# Side-chain replacements in a minibinder for a C-type lectin domain

The starting design is a 77-residue minibinder that sets two helices against its target, C-type lectin domain family 2 member D-like from Scinciformata.

Target sequence: MRIAKSKKPHSIVLVRKPSHDVAAHRGPPCPRYWNWYEGNCYYFSKEEKDWSSSQKFCAAHNASLARIESEDMDFVMKYKGKSSYWIGLRREKGQPWKWINGDNSVLQVIGDGGNCAYLNDEGEATASSSMCNIEHLWLCRKSDASASSSVI

Starting design: EEEEEEEEGDGPGSKEFKRKREKLKNMLKKLWKKANRKGNKEKKEELEELYKEYQAFKNSGDIDPLDKLRKEAAKLQ

Predicted structure:
């Protein structure tokens, strides 16, 4: 049964049934040189910076140093290889580790080397603490381009 | 972005500087990680100071300070 409704200020008009074209595909979900995974874009740097400079780089690209969900860890480990990468995990001295967004981290951070954390240069999914001025490769993360057009 | 082909080997070229810079950085980071695992606070602090000196020279083009730092780092192995 079709029921028409008018959105005009004065009347109700019968409306056709909705069409089946509800999904929209747009250009690439991530910028060039970013890696898509499960709705997020990841940037694995090719140069090294300290933690703060790495975060500034990510912010300039509408991203942040990566917060890594458990579901994304295998993907991250595969793409990072054996290199060390800064991630979006830091602390105030004597305080719990926090992701950039303020969440407490469940990712184990090894050592008492400092207040910034990096993913280890081995093949294990662990992080180590470090002074924030040490230079590492860095990992940015942001939502892909389709995040704001969520499905109803 | 001019990635010129740098003079190899014999020139006082930026290629030799960049290679020594990278080697020194990686040596300092490896030594620092080792000292941190062993809980050697004194060695860790010495390596942190050498890393700050490396940062002061990393864009200088001057190889001599890098060679001096490399020799100092070797004493902390």
């Amino acid at each position: 049964m079709r029921i028409a409704k008018s959105k005009k200020p004065h009347s109700i008009v019968l409306v056709r049934k909705p069409s089946h074209d509800v999904a929209a595909h747009r250009g690439p979900p991530c910028p060039r040189y970013w890696n898509w995974y499960e709705g997020n874009c990841y940037y694995f740097s090719k140069e090294e910076k300290d933690w703060s400079s790495s975060q500034k780089f990510c912010a300039a690209h509408n991203a942040s140093l990566a917060r890594i969900e458990s579901e994304d860890m295998d993907f991250v480990m595969k793409y990072k290889g054996k290199s060390s990468y800064w991630i979006g995990l830091r602390r105030e001295k004597g305080q719990p580790w926090k992701w950039i967004n303020g969440d407490n981290s469940v990712l184990q951070v090894i050592g008492d080397g400092g207040n910034c954390a990096y993913l280890n240069d081995e093949g294990e999914a662990t992080a180590s603490s470090s002074m924030c001025n040490i230079e590492h490769l860095w990992l940015c993360r942001k939502s892909d381009a389709s995040a704001s057009s969520s499905v109803i | 972005e001019e990635e010129e082909e740098e003079e190899e080997g014999d020139g006082p070229g930026s290629k030799e500087f960049k290679r020594k810079r990278e080697k020194l950085k990686n040596m300092l980071k490896k030594l620092w990680k080792k000292a941190n695992r062993k809980g050697n606070k004194e060695k860790k602090e010495e390596l942190e100071e050498l890393y700050k000196e490396y940062q002061a020279f990393k864009n200088s083009g001057d190889i001599d300070p890098l060679d001096k730092l490399r020799k100092e780092a070797a004493k902390l192995q």

Binder helix 1 pairs lysines with target E48 and D121 and rests W32 on target G113 and S130. Helix 2 meets target M131 and the loop spanning N133 to E135. Both chains have an E48.

All structures are computed, as is every verdict on whether binding rises, falls or holds. Each round modifies the reference, meaning the best design so far.

## Around target E48, M131 and E135

Round 1 combines binder K29F and E48D. K29 forms a salt bridge with target E48, packs against I134 and hydrogen-bonds to the E135 backbone, while binder E48 lies against target M131. The variant ranks worse. It has no reliable pose, so its contacts are unknown, but phenylalanine cannot supply lysine's charge.

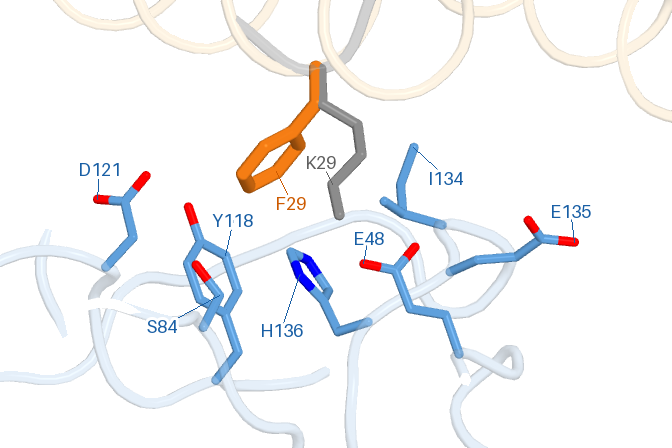
K29F overlaid on the earlier pose near target E48, I134 and E135, with the old side chain gray, the new one orange and target residues blue. The close-ups each come from a single predicted structure, whose polar contacts are dashed; the text follows the consensus of the predictions, so the two can differ.

Round 2 pairs K29N with Q55H, replacing the same lysine and a glutamine that hydrogen-bonds to the target N133 backbone. Predicted binding is essentially unchanged, and the reference stays. The pose is uncertain, leaving unexplained why losing the lysine's charge is tolerated here.

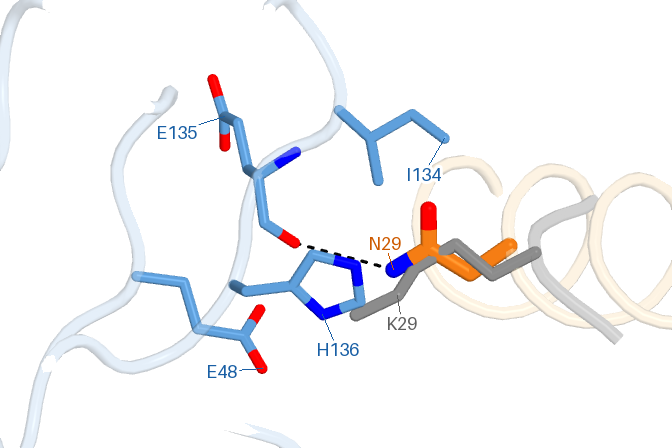
K29N near target E48, I134, E135 and H136.

Round 3 makes binder E48V alone, at the contact with target M131. The result is a predicted loss. No dependable pose emerges, though a short, branched side chain may reach the methionine poorly and suit the helix less.

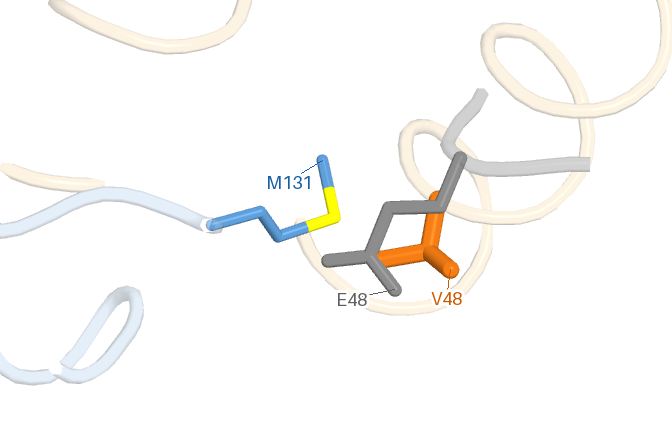
Binder E48V beside target M131.

In round 4, binder K29M and E48Y alter the salt bridge to target E48 and the contact with M131. This is expected to be a weaker binder. Its placement is unclear, and neither the lost charge nor the added bulk can be singled out.

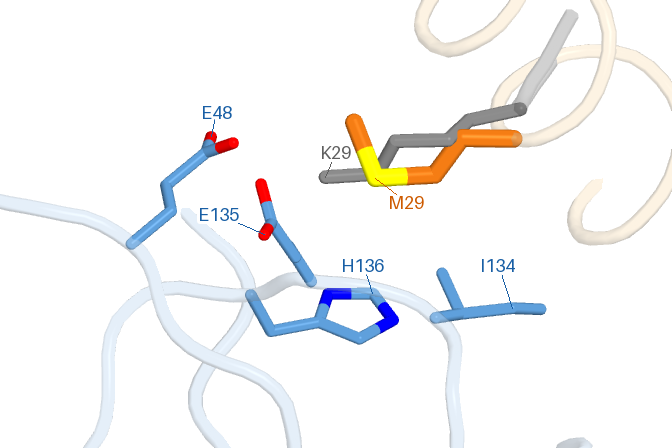
K29M near target E48, I134, E135 and H136.

Round 5 brings binder E48Q, at the M131 contact, and K58T, where lysine packs and forms a salt bridge with target E135. The pair ranks worse, without a trustworthy pose. Threonine's lack of reach and charge may contribute.

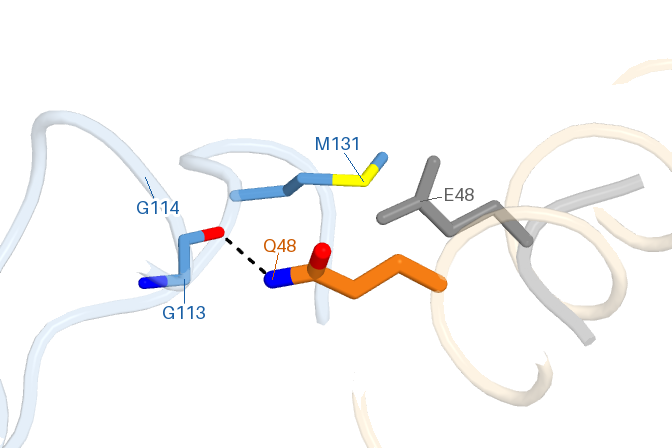
Binder E48Q near target G113, G114 and M131.

Round 6 replaces two helix 2 tyrosines through Y51F and Y54I. Y51 packs against target I134 and hydrogen-bonds to the E135 backbone; Y54 hydrogen-bonds to E135 too. A predicted loss follows. The pose is unresolved, but neither new side chain can donate a hydrogen bond.

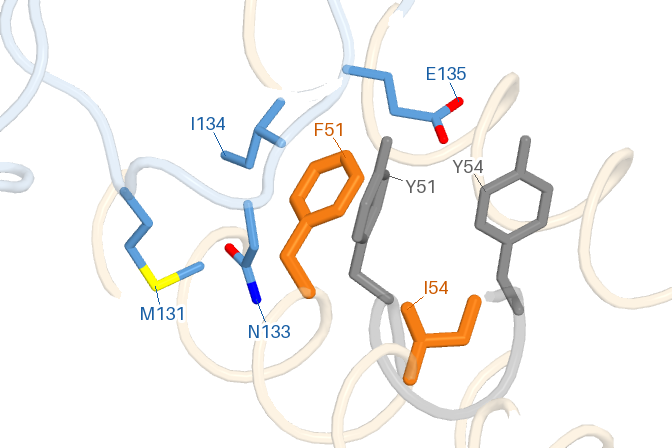
Y51F and Y54I near target M131, N133, I134 and E135.

Round 7 isolates Y51F, keeping the ring that meets target I134 and removing only its hydroxyl. It also ranks worse. Although the model cannot place it with confidence, the result suggests that the hydroxyl's bond to target E135 matters.

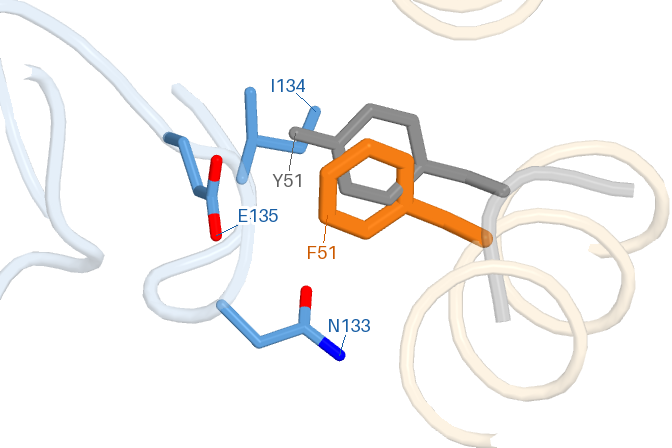
Y51F beside target N133, I134 and E135.

## The target's Y118 strand and neighboring loops

Round 8 introduces W32I and K33H in helix 1. W32 rests on target G113 and S130; K33 hydrogen-bonds to S84, packs against Y118 and pairs with D121. The predicted gain is large, and this design becomes the reference.

Binder I32 now packs against target I134, while H33 both packs and hydrogen-bonds with Y118. Binder N36 gains hydrogen bonds to the target backbone at D112 and S129, and binder K44 meets G113. Removing the bulky tryptophan may let the helices settle against this loop, though the two replacements are not tested separately.

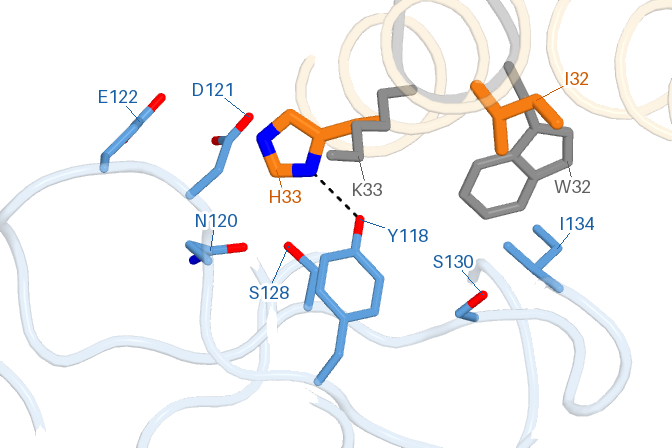
K33H and W32I near target Y118, D121, E122, S130 and I134.

Round 9 makes Y54F, removing the hydroxyl that bonds to target E135. The variant is expected to be a weaker binder. F54 keeps no stable target contact, and binder Y51 also loses a hydrogen bond to E135, suggesting that the tyrosines hold this glutamate cooperatively.

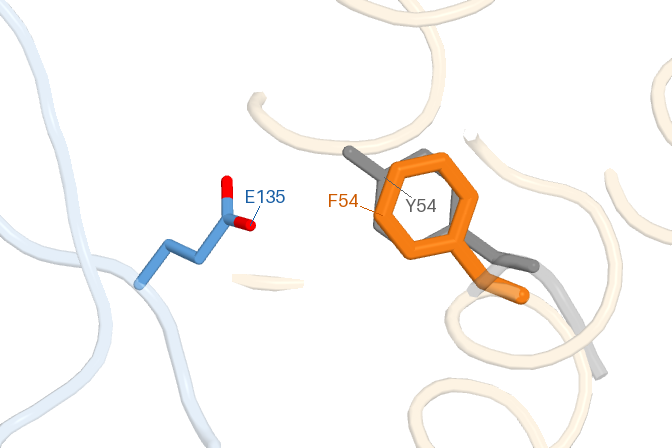
Y54F beside target E135.

Round 10 combines N36E and Q55E. N36 hydrogen-bonds to the target backbone at D112, G113 and S129, and Q55 to the backbone and side chain of N133. The design ranks worse.

Binder E36 touches target G111 but keeps backbone bonding only at D112, and E55 retains just the N133 side-chain bond. Binder Y51 gains packing with M131, yet both tyrosines lose hydrogen bonds to E135. Glutamate lacks an amide's donor group, which may explain the thinner network.

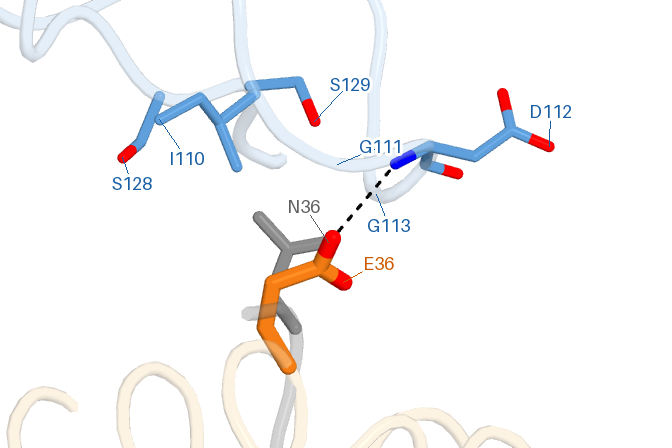
N36E near target G111, D112, G113 and S129.

Round 11 tries N36K with Q55E, replacing the same backbone-binding amides. The outcome is a large predicted loss, with no reliable pose. Since Q55E appears in both rounds, lysine seems even less suitable than glutamate at binder position 36, perhaps because of its length.

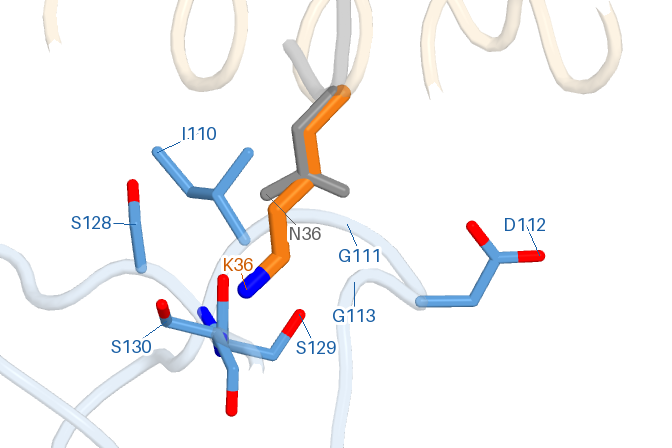
N36K overlaid on the earlier pose near target D112, G113 and S129.

## Target E48 and the N133 to E135 loop

Round 12 makes K25Y, where binder lysine forms a salt bridge with target E48 and packs against E135. It ranks far worse. The pose is in doubt, but a bulky neutral ring is plausibly a poor substitute for a positive charge between glutamates.

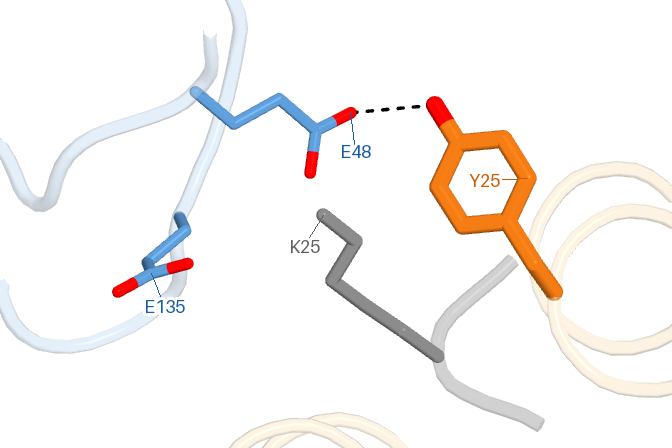
K25Y near target E48 and E135.

Round 13 places Y54P in helix 2, at the hydrogen bond to target E135. This is expected to be a much weaker binder, and it has no dependable pose. Proline lacks the hydroxyl, as phenylalanine does, and probably distorts the helix as well.

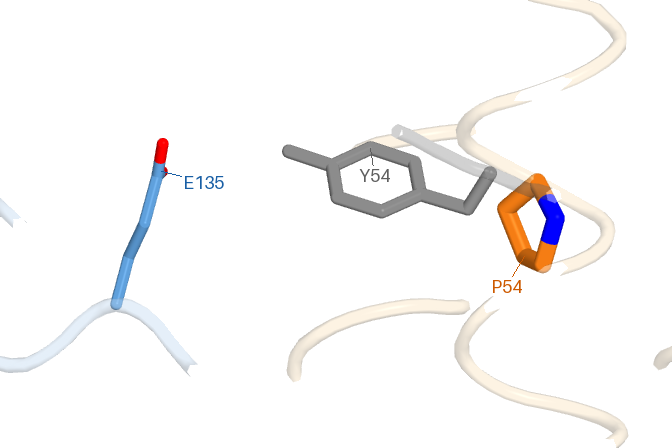
Y54P beside target E135.

Round 14 joins K23E and Q55L. Binder K23 has no lasting target contact, while Q55 hydrogen-bonds to target N133. The variant ranks better and becomes the reference. E23 likewise makes no stable contact, and L55 packs against N133. Leucine's packing and preference for helices may offset the lost bonds, though K23E could contribute indirectly.

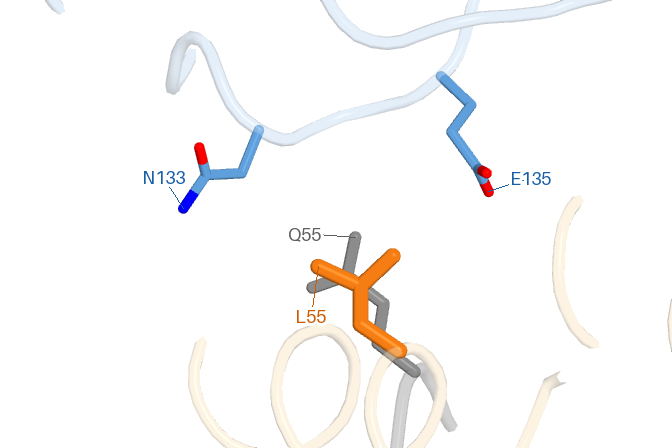
Q55L near target N133 and E135.

## The target's I110 to G113 loop, M131 and I134

Round 15 pairs binder I32V and E48K, at residues that pack against target I134 and M131, respectively. A predicted loss results. K48 still touches M131, but V32 has no persistent contact. Valine may be too short, although the charge reversal could also matter.

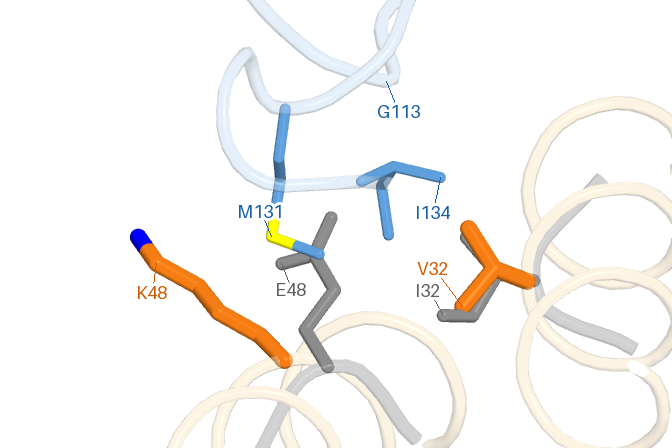
Binder E48K and I32V near target G113, M131 and I134.

Round 16 makes K44R, where binder lysine lies against target G113. The replacement gives a predicted gain and is carried forward. R44 keeps that packing and adds a hydrogen bond to the target D112 backbone, probably because its guanidinium group offers more reach and more donors.

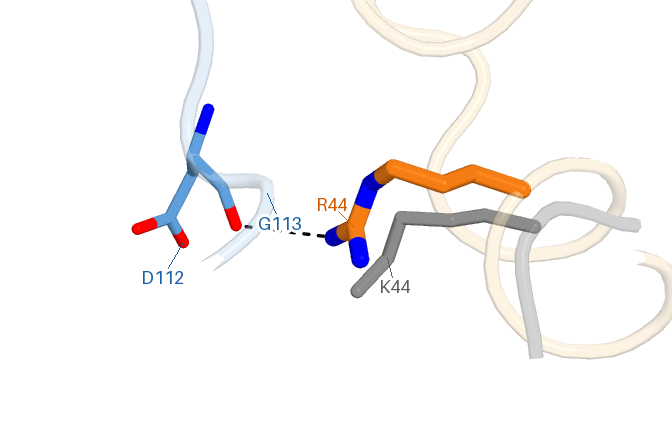
K44R beside target D112 and G113.

Round 17 combines binder N36Q and E48G. In this reference, N36 hydrogen-bonds to the target backbone at I110, D112, G113 and S129, and binder E48 packs against M131. The variant ranks far worse.

Q36 bonds to target I110 and S129 and packs against G111 and G113, but loses the backbone bonds at D112 and G113. G48 hardly reaches M131. Also gone are binder I32's packing with I134, Y51's with M131 and R37's salt bridge to E122. A longer amide and a helix-loosening glycine could each unsettle the fit.

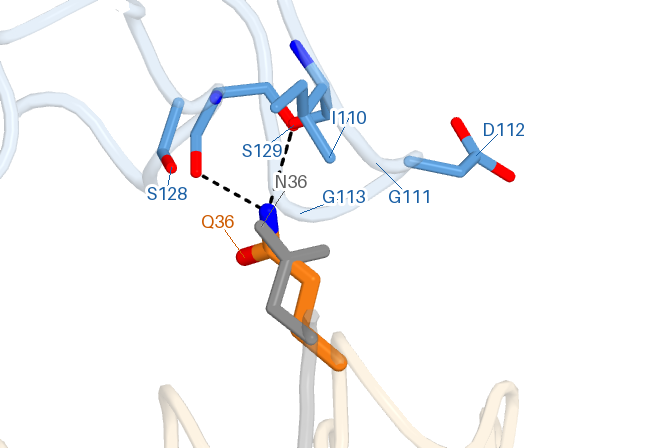
N36Q near target I110, G111, D112, G113 and S129.

## What the target wants from a binder

The best design, from round 16, carries K23E, W32I, K33H, K44R and Q55L. It ranks far better than the start, and its interface is predicted with confidence.

Final design: EEEEEEEEGDGPGSKEFKRKREELKNMLKKLIHKANRKGNKEKREELEELYKEYLAFKNSGDIDPLDKLRKEAAKLQ

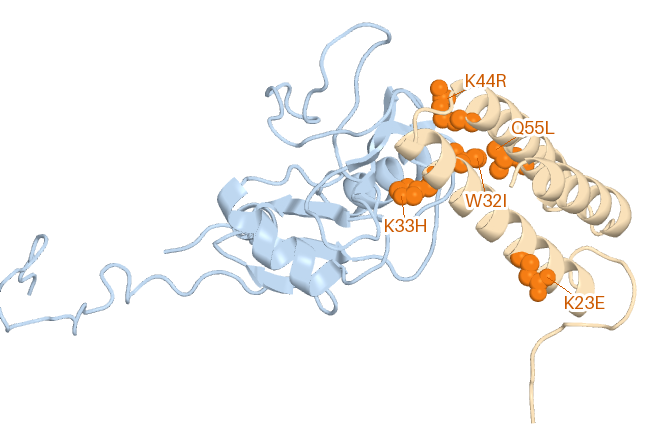
The final complex, with the target pale blue, the binder pale orange and side chains that differ from the start as orange spheres.

The predictions favor hydrogen bonding to the target's I110 to G113 backbone, through a short amide at binder position 36 and arginine at 44. They also favor tyrosines at 51 and 54, with hydroxyls directed at target E135.

Positive binder side chains complement the acidic surface: K25 and K29 meet target E48, K58 meets E135, and R37 meets E122 and E124. Support is clearest for K25, while R37 is untested.

Medium-sized hydrophobic residues appear to suit binder position 32, against target I134, and 55, against N133. Histidine at 33 bonds to target Y118 and E122. Each of these arrives in a paired change, so individual credit is uncertain. Binder E48, against target M131, is best kept, since every variant replacing it ranks worse, though only valine is tested alone.

The predictions argue against removing either tyrosine hydroxyl, putting an aromatic ring at 25 or proline at 54, and, more tentatively, lengthening the side chain at 36 or shortening the isoleucine at 32.